# Editing a nanobody against a DUF1311 protein

The site on this DUF1311 domain-containing protein from Pseudomonas fluorescens posed a mixed chemical problem. Its helices and loops set greasy and aromatic side chains among acids, arginines and glutamines, so a binder had to cover nonpolar surface without stranding polar groups.

Target: MHGRLYLSALLLAGPALASEPSRYSYDEAPTDGYMYAVRYQQAKLACESLPDDLEADYAKAMRLTKEASPKFERTYAKGLTANIRWRKPATSEDQQQECEQSQHALRVTVNLARQWFPGGW

Starting nanobody: QVQLVESGGGLVQPGGSLRLSCVDSRSIVGSSELNWYRQAPGKERELVAALTPSGSTFYADSVKGRFTISRDNAKNTVYLQMRDLKPEDTAVYYCNLLDYDGARWSPWGQGTQVTVSS

Here is the predicted structure of the unmutated complex.
Amino acid sequence: MHGRLYLSALLLAGPALASEPSRYSYDEAPTDGYMYAVRYQQAKLACESLPDDLEADYAKAMRLTKEASPKFERTYAKGLTANIRWRKPATSEDQQQECEQSQHALRVTVNLARQWFPGGW
Amino acid sequence: QVQLVESGGGLVQPGGSLRLSCVDSRSIVGSSELNWYRQAPGKERELVAALTPSGSTFYADSVKGRFTISRDNAKNTVYLQMRDLKPEDTAVYYCNLLDYDGARWSPWGQGTQVTVSS
């Protein structure tokens, strides 16, 4: 893949992993966290509880992104104050489907964070 | 029940432009967070652009400066204007929404194919 400066950096950095590969990590990570906070809040409302591994992975994705961007951190905090309200679906089956879609939205973000910060996983 | 229909995809040369549309059968587009995702073959679906009810926008870094999300509440339509298209933009594009009143996601539609090839 890499035909460029990062090949030189690999030679300089020894066995592998610069903490943040220069080509792909920070330039692709988001700098606005508002929606990612809304995603988290909505999932907590729809699911009542999240699987422990998904919650941990999402928290890690958010921590890495906040560390990379003070703007992301500030806007994430603002997103936690978004005025969203849960209205229970008519059936438990509909609530379960809503929860599954909510978890999917978090997993999409986690998978992207592995691309934004390949050294952090 | 929300039904979102994507359209406007097609084959375009690198450097070209397309405008994608997403029509909402309900009239609540203005009260919802509006999203465009894309999924290339063999890749995960990724968030490309979003527009909050307050008018704030998000763009993936790979599309910043080239893509613009907007809405027309009178037509219950969300747009993704894509300019300076590149081969890596090739994907099926999907819209969905999160309604802040009720905290509900729309179901995924069929999407619209965008192919950028010389």

All structures and binding outcomes here were computed, and none was measured. Numbering runs sequentially along each chain, without an antibody scheme. Each step edited the parent, the best design up to that point.

## Step 1: N96D/D101E/S106Y

Here N96D/D101E/S106Y lowered predicted binding. In the parent, D101 formed a salt bridge with target R87, while N96 grazed target Q101 and the S106 backbone hydrogen-bonded to it. New charge or bulk beside that glutamine may have interfered, but the variant had no reliable pose to inspect.

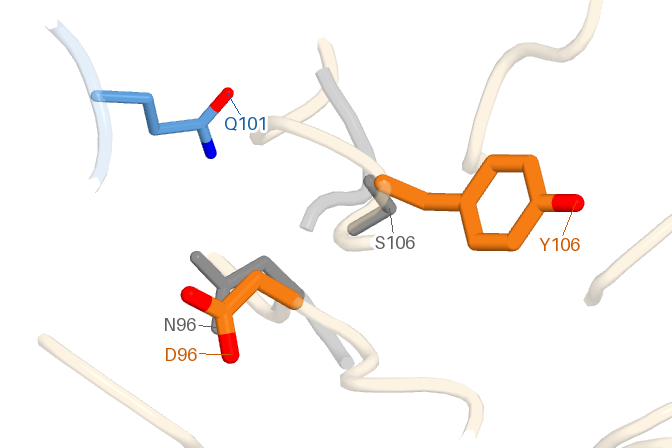
N96D and S106Y overlaid on the parent's pose near target Q101, with old side chains gray, new ones orange and target residues blue. Only one of the repeated predictions is pictured each time, with dashes for its possible hydrogen bonds; some don't hold up in repeat predictions, and the text doesn't count them.

## Step 2: N35Y/T57W/P107Q

The N35Y/T57W/P107Q change seemed to hurt modelled binding. Binder N35 had hydrogen-bonded to target R39, whereas T57 and P107 made little contact. The variant could not be placed confidently; perhaps tyrosine was too large to replace the short amide.

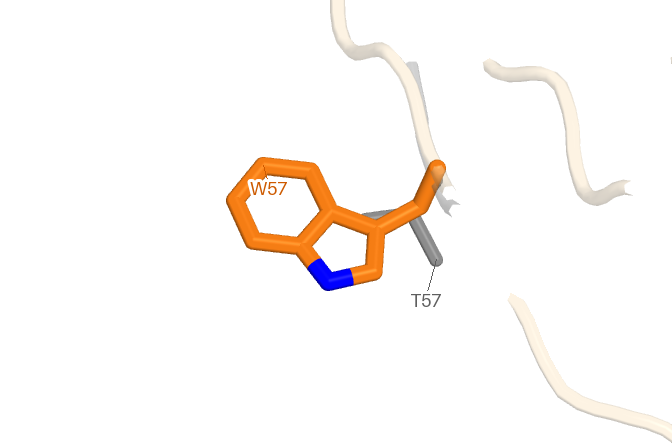
T57W overlaid on the parent's pose, with no target residue close enough to draw.

## Step 3: F58E/A103L/R104K

Relative to the parent, F58E/A103L/R104K was predicted to favor complex formation, and it was carried forward. In CDR3, L103 kept alanine's backbone hydrogen bond to target Q42 and contact with W86, and added packing against Q42 and I84, plausibly filling spare room. In CDR2, E58 retained contact with target M35 and Y36 and reached P30.

K104 gave up arginine's hydrogen bond to the target R87 backbone and its contact with P89. The pose also shifted, and binder S56 gained a hydrogen bond to target D32, so no single edit could take the credit.

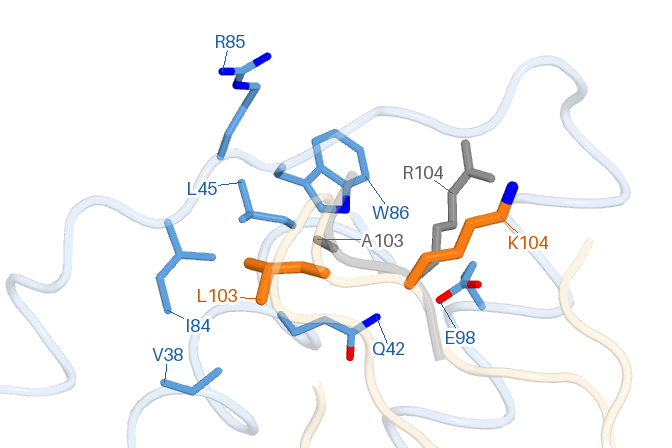
A103L and R104K near target Q42, I84, W86 and E98.

## Step 4: A50W/W105T

Here A50W/W105T sharply lowered predicted binding. A50 had rested against target M35, while W105 hydrogen-bonded to target Q42 and lay across E98, Q101, S102 and A105. No dependable pose emerged, but the edits probably crowded one patch and emptied the other.

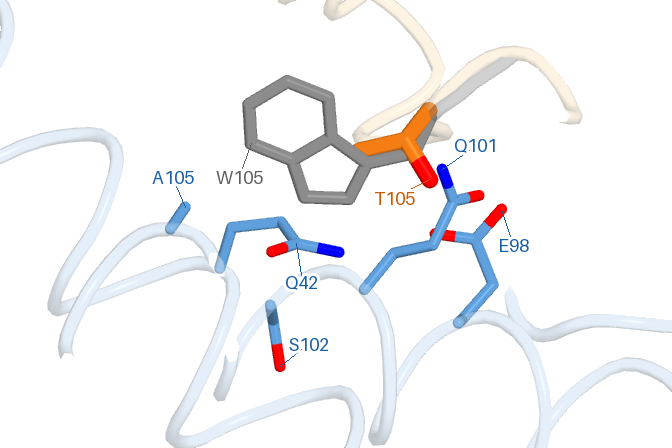
W105T overlaid on the parent's pose near target Q42, E98, Q101 and A105.

## Step 5: S56Y/Y100H/L103F

The S56Y/Y100H/L103F change seemed to hurt badly in the model, leaving the pose uncertain. It removed the serine hydroxyl bonded to target D32 and altered both residues touching target I84. Histidine may have covered target V38 less well than tyrosine, and phenylalanine may have overfilled leucine's space.

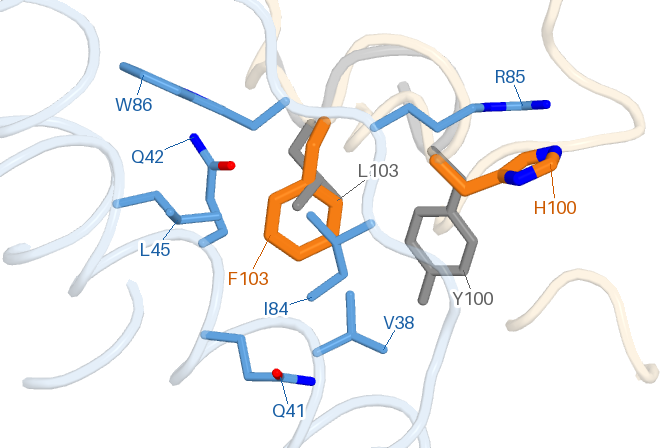
L103F and Y100H near target V38, Q42, I84 and W86.

## Step 6: T52S/S56R/Y100F

Relative to the parent, T52S/S56R/Y100F was predicted to strongly disfavor complex formation. T52, which touched target M35, lost a methyl, and Y100 lost its hydroxyl. Arginine might have paired with target D32, yet no credible pose formed, and the cause remained unresolved.

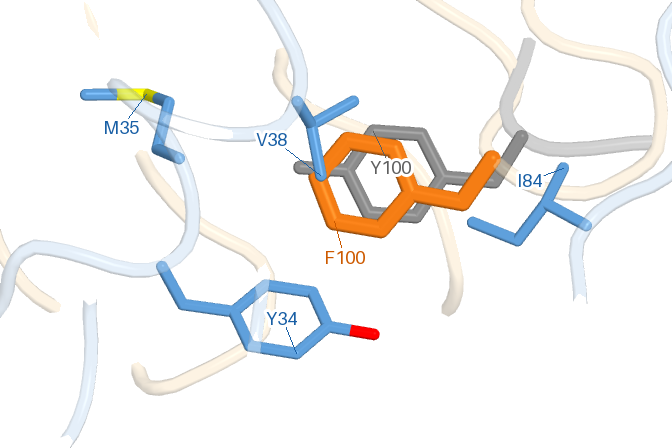
Y100F near target Y34, M35, V38 and I84.

## Step 7: E58Q/Y100K

Here E58Q/Y100K greatly reduced predicted binding, with no trustworthy pose. The edits neutralized the acid beside target P30, M35 and Y36 and replaced the ring against V38 and I84 with a flexible cation. Both made the binder more positive, perhaps unhelpfully at an arginine-bearing site.

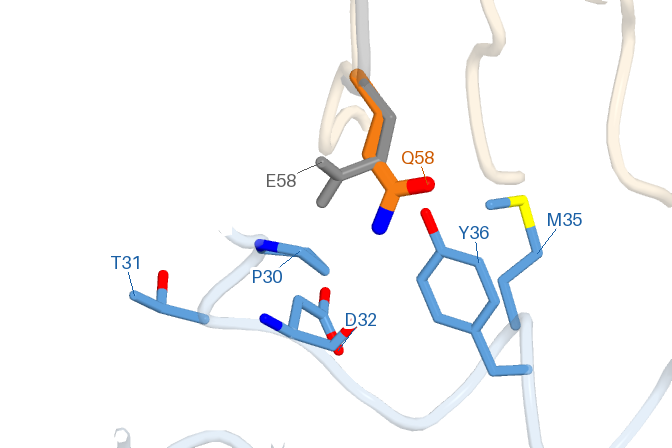
E58Q overlaid on the parent's pose near target P30, M35 and Y36.

## Step 8: N35Y/D101Y/G102R

The N35Y/D101Y/G102R change seemed very damaging to modelled binding, and placement was unreliable. It replaced the binder's N35, bonded to target R39, and D101, paired with R87. G102 had made backbone hydrogen bonds with target R85 and R87; arginine could have distorted that fit or repelled those residues.

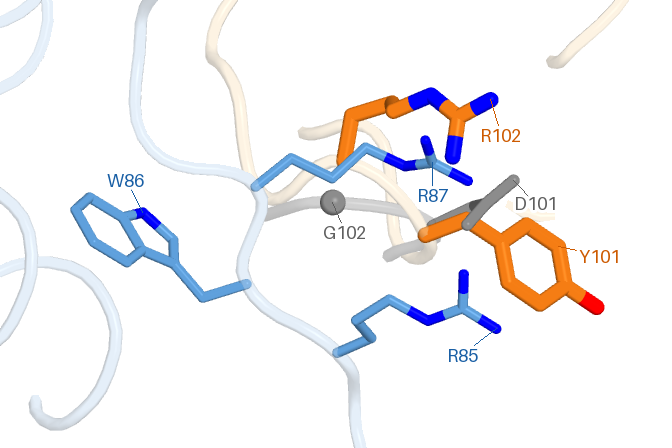
G102R and D101Y overlaid on the parent's pose near target R85, W86 and R87.

## Step 9: S54D/D101E

Relative to the parent, S54D/D101E was predicted to favor complex formation, and it became the new parent. S54 had lacked a lasting contact, but D54 met target Y34 and formed a salt bridge with K78, despite the like charge of nearby D32. The longer E101 traded a salt bridge with target R87 for one with R85 and paired with that residue's backbone.

Binder T52 also reached target Y34, and K104 engaged target W86 and the R87 backbone. Either edit could have driven the gain, though D101E had also appeared in the weaker prediction of step 1.

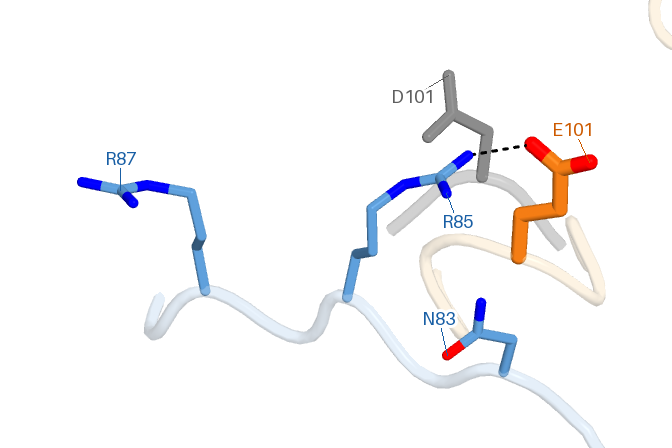
D101E near target N83, R85 and R87.

## Step 10: S31R/S56T/E101L

Here S31R/S56T/E101L lowered predicted binding steeply. T56 touched target D32 without serine's hydrogen bond. L101 kept the backbone pairing with target R85 but exchanged the salt bridge for packing, and K104 left target W86. Binder position 31 made no stable contact before or after, so the losses could be seen but not assigned blame.

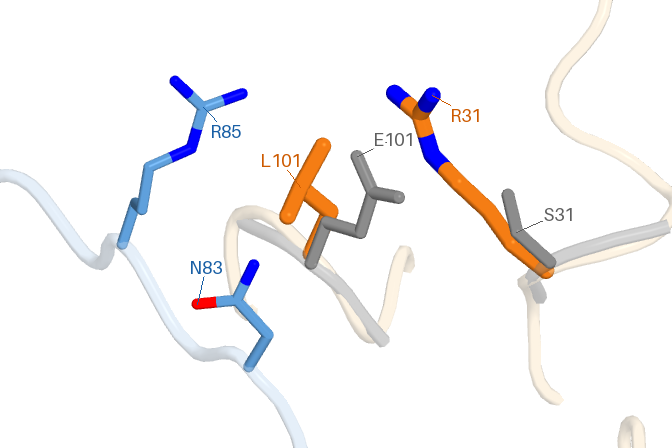
E101L and S31R, with target N83 and R85.

## Step 11: L51S/Y59I/W105F

The L51S/Y59I/W105F change seemed to hurt modelled binding severely. Binder positions 51 and 59 only brushed the target. F105 still lay against target Q42, Q101 and A105, but the hydrogen bonds to Q42 and E98 vanished, and K104 lost contact with W86 and E98. Phenylalanine's smaller ring and missing NH offered a likely explanation, although the other edits could have destabilized CDR2.

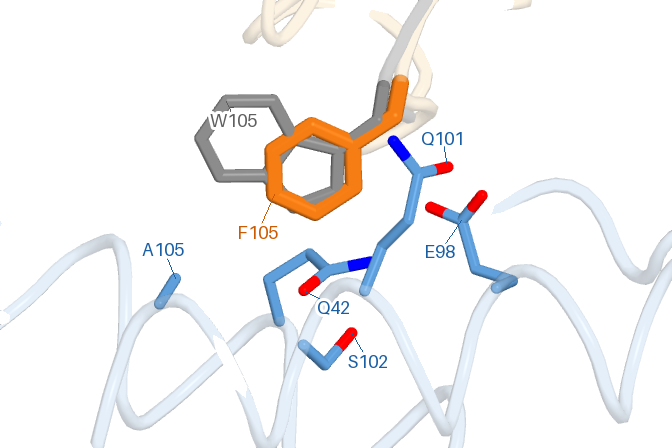
W105F near target Q42, E98, Q101 and A105.

## Step 12: T52F/Y59L/L98N

Relative to the parent, T52F/Y59L/L98N was predicted to disfavor complex formation heavily, and no convincing pose remained. T52 had fitted against target Y34 and M35, where a ring may have been too bulky. L98N made a nonpolar contact with target Q42 polar, while Y59 had been peripheral.

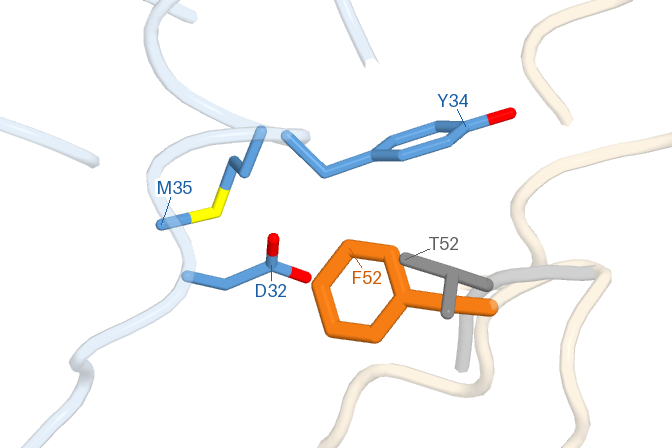
T52F near target D32, Y34 and M35.

## Step 13: L51G/Y100W/S106R

Here L51G/Y100W/S106R cut predicted binding drastically. L51 and S106 had only skimmed the target, whereas Y100 sat against target Y34 and V38. With the pose unresolved, an oversized indole, a loosened CDR2 and the added charge were all possible causes.

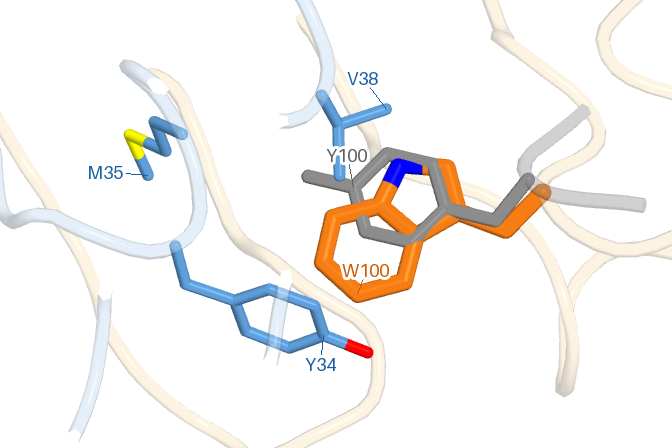
Y100W overlaid on the parent's pose near target Y34, M35 and V38.

## Step 14: L34A/S56T/E101L

The L34A/S56T/E101L change seemed to help modelled binding and was kept. T56 again touched target D32 without a hydrogen bond, and L101 retained the backbone pairing with R85 without the salt bridge. Binder D54 no longer sat close to target D32, possibly easing repulsion, while binder W108 lost contact with target Q101.

Step 10 had shared S56T/E101L, so the difference lay in having L34A instead of S31R. Neither position steadily touched the target, and the contacts did not explain the reversal; an indirect effect on CDR1 shape was possible.

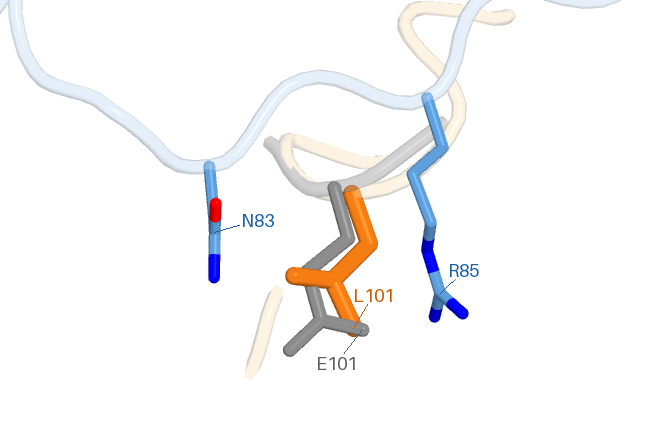
E101L near target N83 and R85.

## Step 15: T52I/D54L/Y100H

Relative to the parent, T52I/D54L/Y100H was predicted to disfavor complex formation markedly, without a secure pose. All the replaced residues had touched target Y34, and leucine could not maintain D54's salt bridge to K78. Disturbing this cluster probably outweighed any added hydrophobic contact.

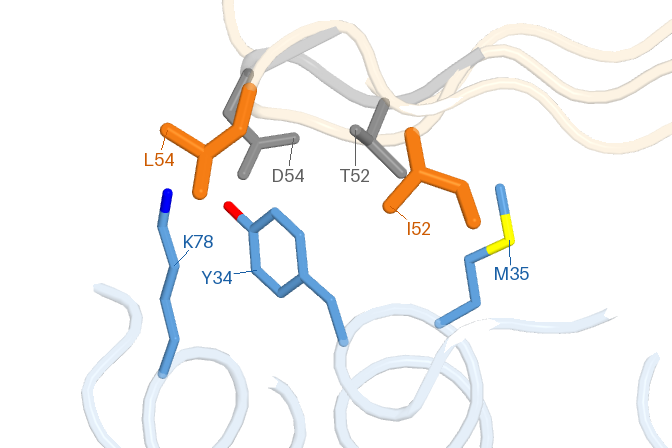
D54L and T52I overlaid on the parent's pose near target Y34, M35 and K78.

## Step 16: L103D/S106D

Here L103D/S106D lowered predicted binding substantially, and the complex was poorly defined. L103 had nestled against target Q42 and I84, where burying a carboxylate was probably costly. S106 had bonded to target Q101 through its backbone, so an acid there offered no obvious gain.

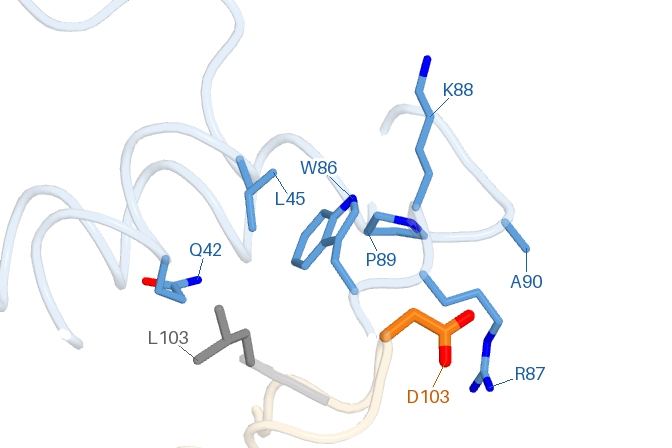
L103D overlaid on the parent's pose near target Q42, L45 and W86.

## The final design

The best design came from step 14 and carried L34A/S54D/S56T/F58E/D101L/A103L/R104K. It was predicted to bind far better than the start, with a confidently modelled interface.

Final nanobody: QVQLVESGGGLVQPGGSLRLSCVDSRSIVGSSEANWYRQAPGKERELVAALTPDGTTEYADSVKGRFTISRDNAKNTVYLQMRDLKPEDTAVYYCNLLDYLGLKWSPWGQGTQVTVSS

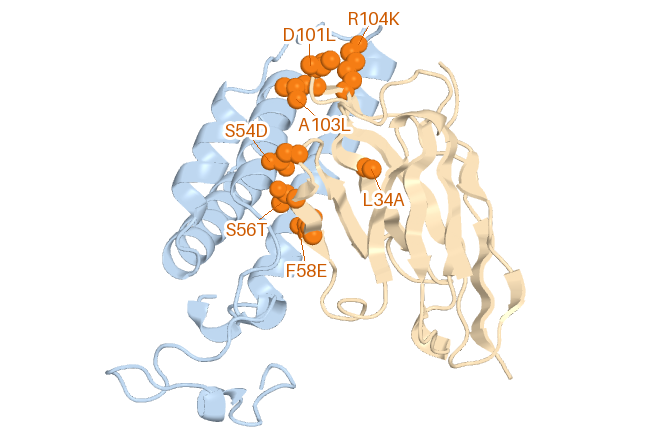
The final complex, with the target pale blue, the binder pale orange and side chains differing from the start as orange spheres.

## What this target wants

The predictions favored a CDR3 with W105 against target Q42, E98, Q101 and A105, Y100 against Y34 and V38, and leucines at 98 and 103 around Q42. Binder position 101 paired with target R85 through its backbone and did not require an acid. K104 met target W86 and the R87 backbone.

Elsewhere, they favored compact T52 against target Y34 and M35, and acids facing bases: binder D54 with target K78, and binder E33 and E58 with target R39. Framework Y37 and L47 extended the interface to target H104, V108 and L112.

Designs fared worse in prediction when they replaced Y100 or W105, put tyrosine at binder position 35, altered T52 or charged position 103. Those edits always came with others, so each caution remains an inference.